The starting design is a 64-residue helical minibinder set against a putative TetR-family transcriptional regulator from Leptospira. Nothing here was tested in an assay: all structures and effects on binding are a model's predictions.

Target sequence: MSLKPKEKILESSFALFREKGFQATGIAEILERAGAYKKTLYDHFKSKDDIGFEYLNYLSEQQRIVMLKVLGKANDLSDFIEKWVNFIVRNQRNTSRKDCPIALFSGEISHLNQFDTYRNRAVQHVLETVEFCILKFEPNLRSDLVKSLSYELYMSYLGGLRLYALTKDRKVIERMKSQMIHSAQRLIKA

Starting design: MLGDEIEKILAEKWKNTGVQKIGEAVFANKESREKVLESFSKYSEEEIKSMSSTDVLRILAQVV

Predicted complex (target, then binder):
């Protein structure tokens, strides 16, 4: 089944953004990859910025899909954390761009105010998915602790992936997972 | 409250939030949809509207 024109443009754009970055990707390049006319692209998007907004939504949605897939296979919250981090690192093994994709994109556009709302929403969507995963295993954990834990896990996730990208030291991944599991143990006991 | 009414209230409440995407995933399965609607049926419309996103997620996570 072939994709509709809008989806072809999005799929090509997202692949290019992942491969070489948002700022390095031009409209002409997107059109060539998608096999699309300029008119078709502008019928759906006013600019590359509109495609960037869709990219943020896509990235948070991909995180949701991965976390829910892992959640279905996890036995407890510690096991979920292990499986989640391991899955992300494995999926980045053959990519030229390491690190969290949301963090990478956000760095490229951090000075552009038009992305502020979309960036915040994408992060909030990921945090809410983390809450869902926590609540699967800890249904009675107080709401303020669920929220605190979701932030601690995501902060460790972002920091750990960035440090791993900078050092290429696999021990960073193990330290990251240990920190996340410790946060969970501490806040569940609180 | 009727299941269709609950689903309508939830859809409006969570529109453009991360709860929306999670709710849609849970509602895609007939069995989990029925369990979720049953769980919410014990609350009034006002109570559902006042729930935090964490309160909603707590209920959704139990039927996965």

The binder presents its second and fifth helices to a target helix and the loop that follows it. Binder residues Ile22, Leu57, Leu60, Ala61 and Val64 gather around the target's Phe132. To one side, the binder's Gly18 makes a backbone hydrogen bond to target Glu128, and its Lys21 rests against target Arg64. To the other, the binder's Thr54 hydrogen bonds to target Glu131, while its Arg58 and Gln62 reach the loop around target Pro139. Each round mutates the working design, the best variant so far, which at first is this sequence.

## Round 1: position 61

Mutating Ala61 to Trp is predicted to impair binding severely. The alanine nestles among target Phe132, Leu135 and Lys136, whereas the tryptophan variant cannot be placed reliably on the target. A site that accommodates a methyl group probably lacks room for an indole ring, and alanine stays.

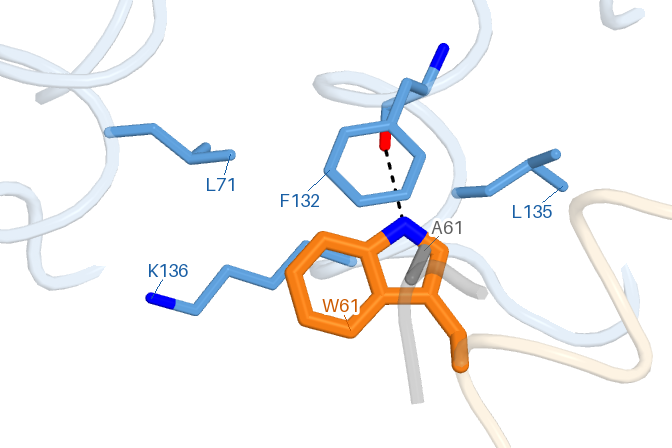
Ala61 to Trp beside target Phe132, Leu135 and Lys136, with the old side chain gray, the new one orange and target residues blue. In every panel, a dashed line is a polar contact in that particular model; only those that persist from model to model count as bonds in the text.

## Round 2: position 55

Asp55 to Asn leaves predicted binding essentially unchanged. Both side chains only graze target Ser143, so the negative charge seems to matter little here. The working design keeps aspartate.

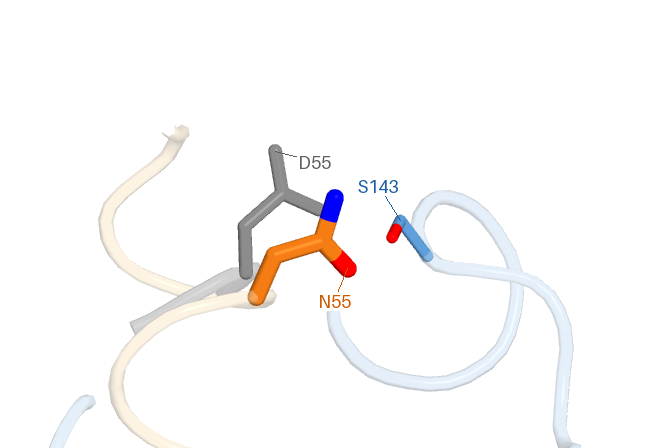
Asp55 to Asn near target Ser143.

## Round 3: positions 22 and 57

Together, Ile22 to Leu and Leu57 to Glu are predicted to impair binding greatly, and neither is kept. Leu22 still meets target Phe132. Position 57, however, gives up its packing against target Glu128 and Phe132 and brings a negative charge close to target Glu131. Repulsion and lost hydrophobic contact are the likely causes, although the pairing leaves each mutation's share unknown.

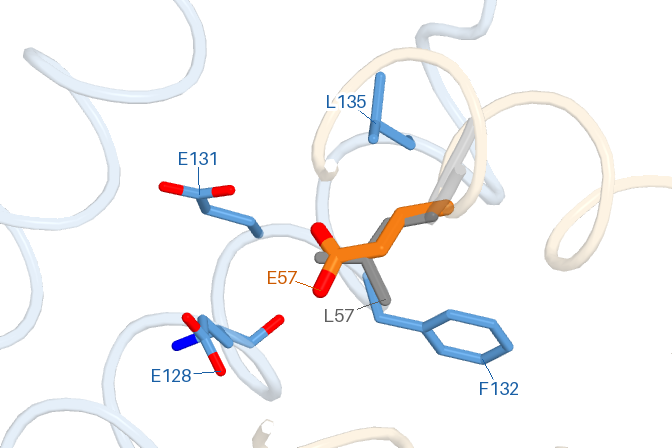
Leu57 to Glu among target Glu128, Glu131, Phe132 and Leu135.

## Round 4: position 58

A large impairment of binding is predicted for Arg58 to Ile. Arginine lies along target Leu135 and hydrogen bonds to target Ser143 and the backbone of Pro139 and Leu141. With isoleucine, the model finds no dependable arrangement of the complex. The short, nonpolar side chain cannot supply those bonds, which plausibly explains the loss, and arginine is retained.

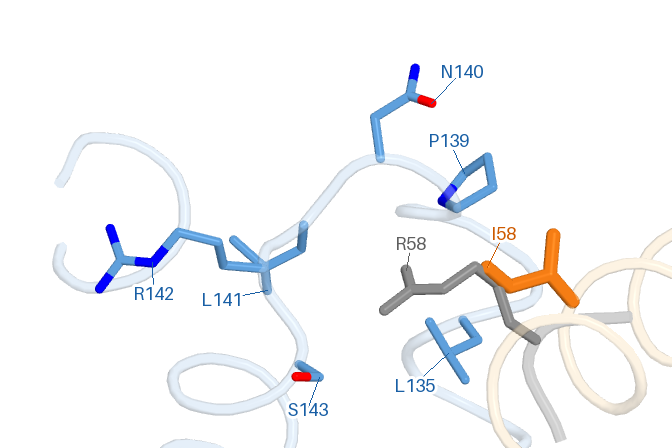
Arg58 to Ile with target Leu135 and the stretch from Pro139 to Ser143.

## Round 5: position 16

Asn16 to Gly is predicted to improve binding and enters the working design. Before and after, this loop residue only brushes target Arg121 and His125, so its contacts do not explain the gain. Glycine's wider range of backbone angles may ease the turn into the second helix.

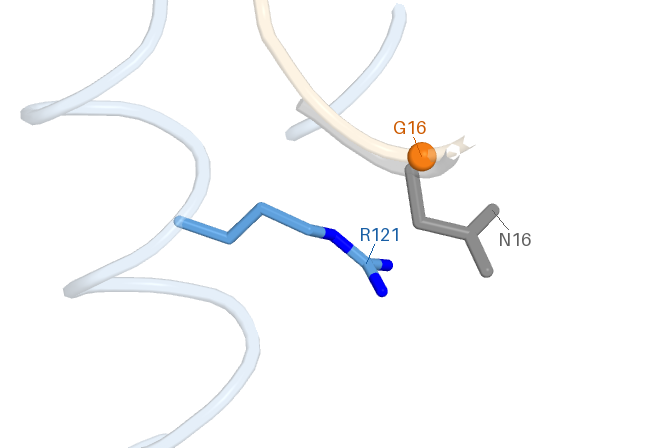
Asn16 to Gly near target Arg121.

## Round 6: positions 18 and 57

Combining Gly18 to Pro with Leu57 to Lys is predicted to impair binding sharply, and both are dropped. Proline, which has no amide hydrogen, rests against target His125 and Glu128 without glycine's backbone hydrogen bonds to them. Lys57 forms salt bridges with target Glu128 and Glu131 but leaves Phe132, and binder Thr54 loses its contacts with target Glu131 and Val146. The new charge pairs apparently cannot offset these combined losses.

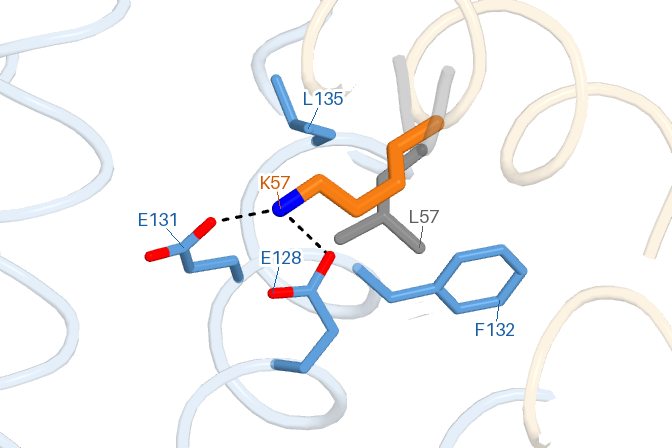
Leu57 to Lys among target Glu128, Glu131, Phe132 and Leu135.

## Round 7: position 50

With Ser50 to Ala, predicted binding stays about the same. Neither residue makes lasting contact with the target from this position in the fourth helix, which fits the neutral result. Serine remains.

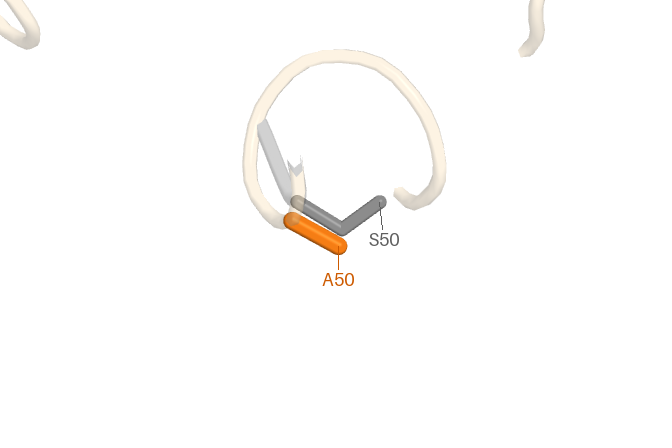
Ser50 to Ala, with no target residue close enough to draw.

## Round 8: positions 36 and 63

Val36 to Ala and Val63 to Ala are jointly predicted to improve binding, and both are carried forward. These positions, in the third and fifth helices, have no consistent contact with the target in either form. Elsewhere, binder Val26 now meets target Phe132, and binder Gln62 gains a hydrogen bond to the backbone of target Lys136. Smaller side chains may let the helices settle differently, but neither mutation can be credited alone.

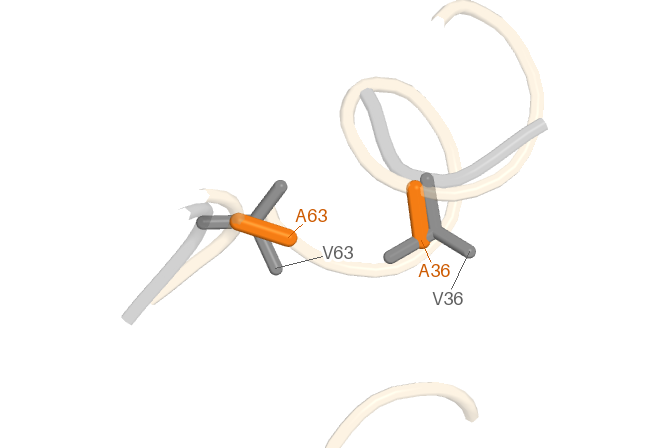
Val36 to Ala and Val63 to Ala, with no target residue in drawing range.

## Round 9: position 23

The model predicts that Gly23 to Thr improves binding, so threonine joins the working design. Neither residue engages the target persistently, leaving the gain unexplained by contacts. Because glycine is flexible and tends to destabilize helices, replacing it may steady the second helix, which carries Ile22 and Val26.

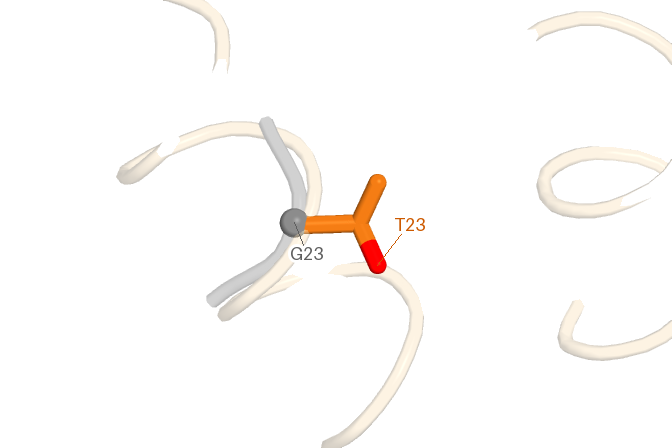
Gly23 to Thr, with no target residue near enough to show.

## Round 10: positions 19 and 60

Val19 to Ala with Leu60 to Phe is predicted to impair binding heavily, and the pair is set aside. Phe60 still touches target Phe132, and Ala19 gains a backbone hydrogen bond to target Glu128, which valine only skimmed. However, binder Gly16 and Gly18 lose the backbone bonds that both now make to target His125 in the working design, and binder Lys21 moves from target Arg64 to His125. This suggests a displaced second helix, which either mutation could cause.

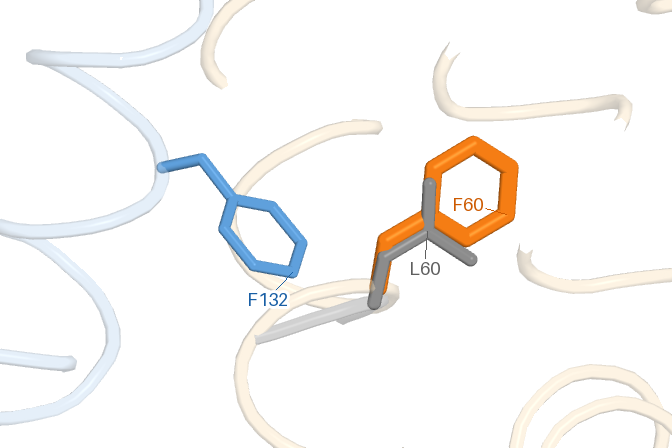
Leu60 to Phe beside target Phe132.

## Round 11: positions 7 and 23

Glu7 to Lys and Thr23 to Val together have no appreciable effect on predicted binding, and neither is adopted. Both positions stay out of regular contact with the target. Binder Gln62 loses its hydrogen bond to the backbone of target Lys136, suggesting that this bond is dispensable.

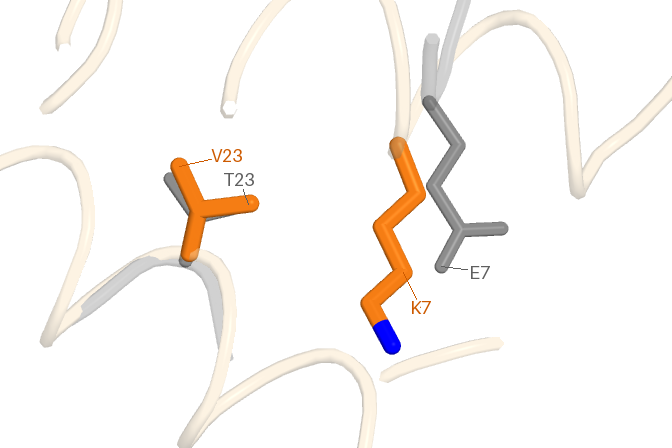
Glu7 to Lys and Thr23 to Val, with no target residue close enough to appear.

## Round 12: positions 22 and 57

Introducing Ile22 to Tyr and Leu57 to Phe is predicted to impair binding, so the working design stands. Isoleucine sits against target Thr129 and Phe132; tyrosine keeps Phe132, reaches Arg64 and Leu68, and hydrogen bonds to Thr129. Binder Lys21 also gains a salt bridge to target Glu61. Yet Phe57 lacks leucine's contact with target Glu131, and the binder's Gly16 and Gly18 lose their backbone bonds to the target. The larger rings may make their new contacts at the expense of a close backbone approach.

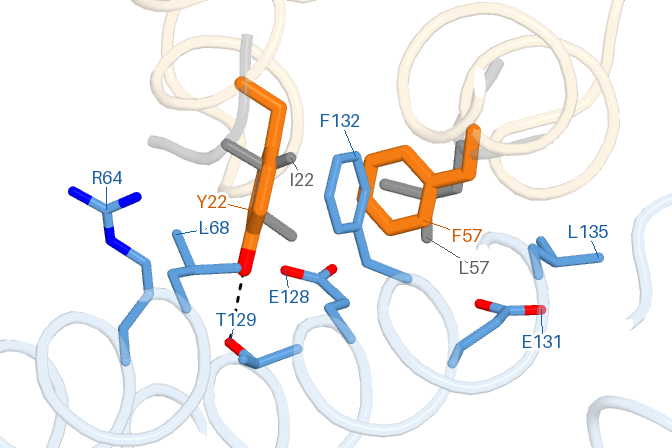
Ile22 to Tyr and Leu57 to Phe with target residues including Arg64, Leu68, Thr129, Glu131 and Phe132.

## Round 13: position 22

Ile22 to Lys is predicted to impair binding by a wide margin and is discarded. Lysine preserves the contacts with target Thr129 and Phe132, touches Arg64, and hydrogen bonds to Thr129 and the backbone of His125. Meanwhile, binder Lys21 parts from target Arg64, and binder Val26 from target Phe132. Confining a positive charge in this partly hydrophobic site, near an arginine, probably costs more than the new bonds return.

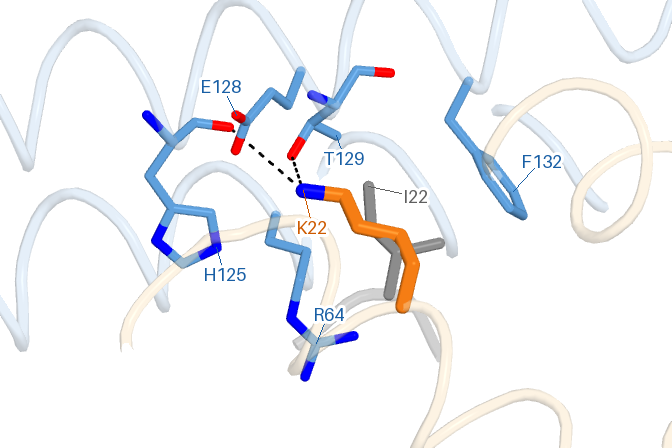
Ile22 to Lys among target Arg64, His125, Glu128, Thr129 and Phe132.

## Round 14: position 29

Changing Asn29 to Lys makes little difference to predicted binding. This loop position has no stable partner on the target with either residue, so the added charge presumably faces solvent. Asparagine is kept.

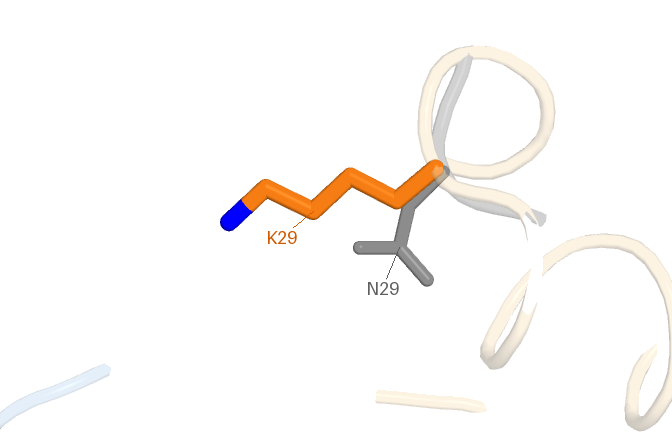
Asn29 to Lys, with no target residue near enough to draw.

## Round 15: position 21

After mutation of Lys21 to Gly, predicted binding is much as before. Contact with target Arg64 becomes marginal, and two hydrogen bonds disappear, from binder Gly18 to target His125 and from binder Gln62 to target Lys136. The lysine side chain thus appears to contribute little overall, though it stays in the working design.

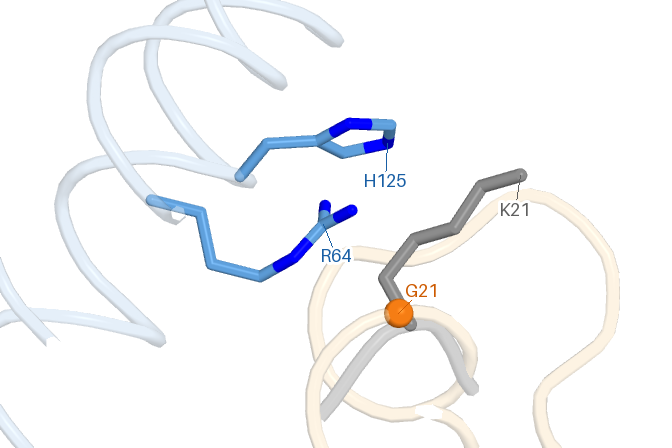
Lys21 to Gly near target Arg64 and His125.

## Round 16: positions 26 and 60

Val26 to Arg and Leu60 to Asp, made together, are predicted to impair binding severely, and neither is retained. Both new residues still lie against target Phe132, while binder Lys21 loses contact with target Arg64. Charged groups are costly to strip of water and are likely poor replacements for hydrocarbon around this ring, although their separate effects are unresolved.

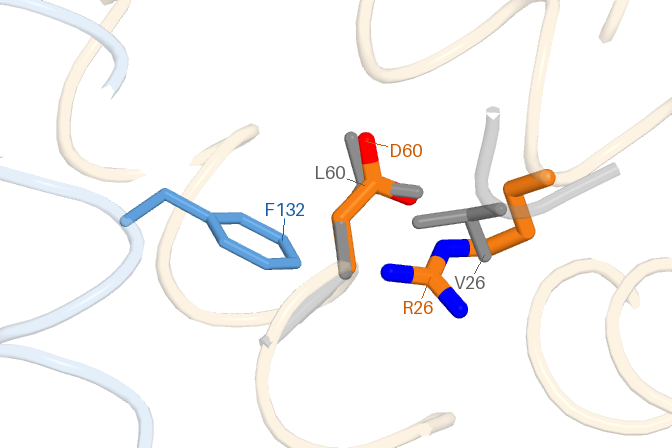
Val26 to Arg and Leu60 to Asp around target Phe132.

## The final design and what the target favors

The best design overall carries Asn16 to Gly, Gly23 to Thr, Val36 to Ala and Val63 to Ala. It is predicted to bind far better than the start, and its interface is modelled with confidence.

Final design: MLGDEIEKILAEKWKGTGVQKITEAVFANKESREKALESFSKYSEEEIKSMSSTDVLRILAQAV

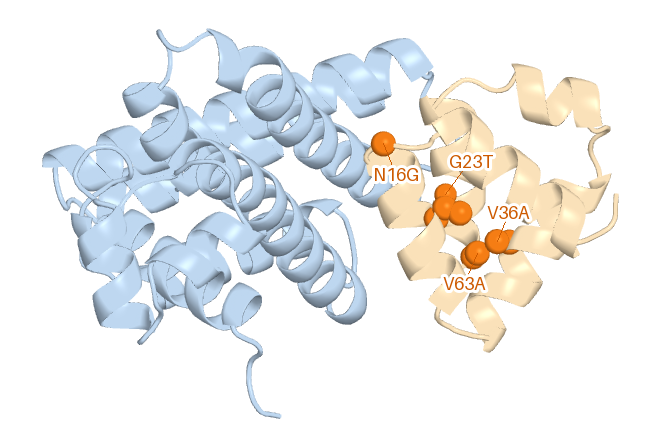
The whole final complex, with the target pale blue, the binder pale orange and side chains that differ from the start as orange spheres.

The predicted gains come from the edge of the interface or outside it, perhaps by adjusting how the binder presents its contact surface. They favor glycine in the loop at position 16, threonine over glycine at helical position 23, and alanines at 36 and 63 as a pair. The mutations tried at binder positions 7, 21, 29, 50 and 55 appear to matter little.

At the center, the predictions favor a compact aliphatic surface around target Phe132, formed by binder Ile22, Val26, Leu57, Leu60 and Val64, with a small residue such as alanine at 61. Polar contacts flank it. On one side, binder position 58 calls for a long hydrogen bond donor such as arginine to reach the target loop, accompanied by Thr54 and Gln62. On the other, glycines at 16 and 18 bring the binder backbone up to target His125 and Glu128.

The predictions disfavor replacing the binder's Arg58 with a short hydrophobic residue. Every variant with a charge at binder position 22, 26, 57 or 60, or an aromatic ring at 22, 57, 60 or 61, also ranks lower, although most carry paired mutations. For this target, preserving the close hydrophobic fit and the neighboring backbone hydrogen bonds is expected to serve binding better than adding salt bridges or bulk around Phe132.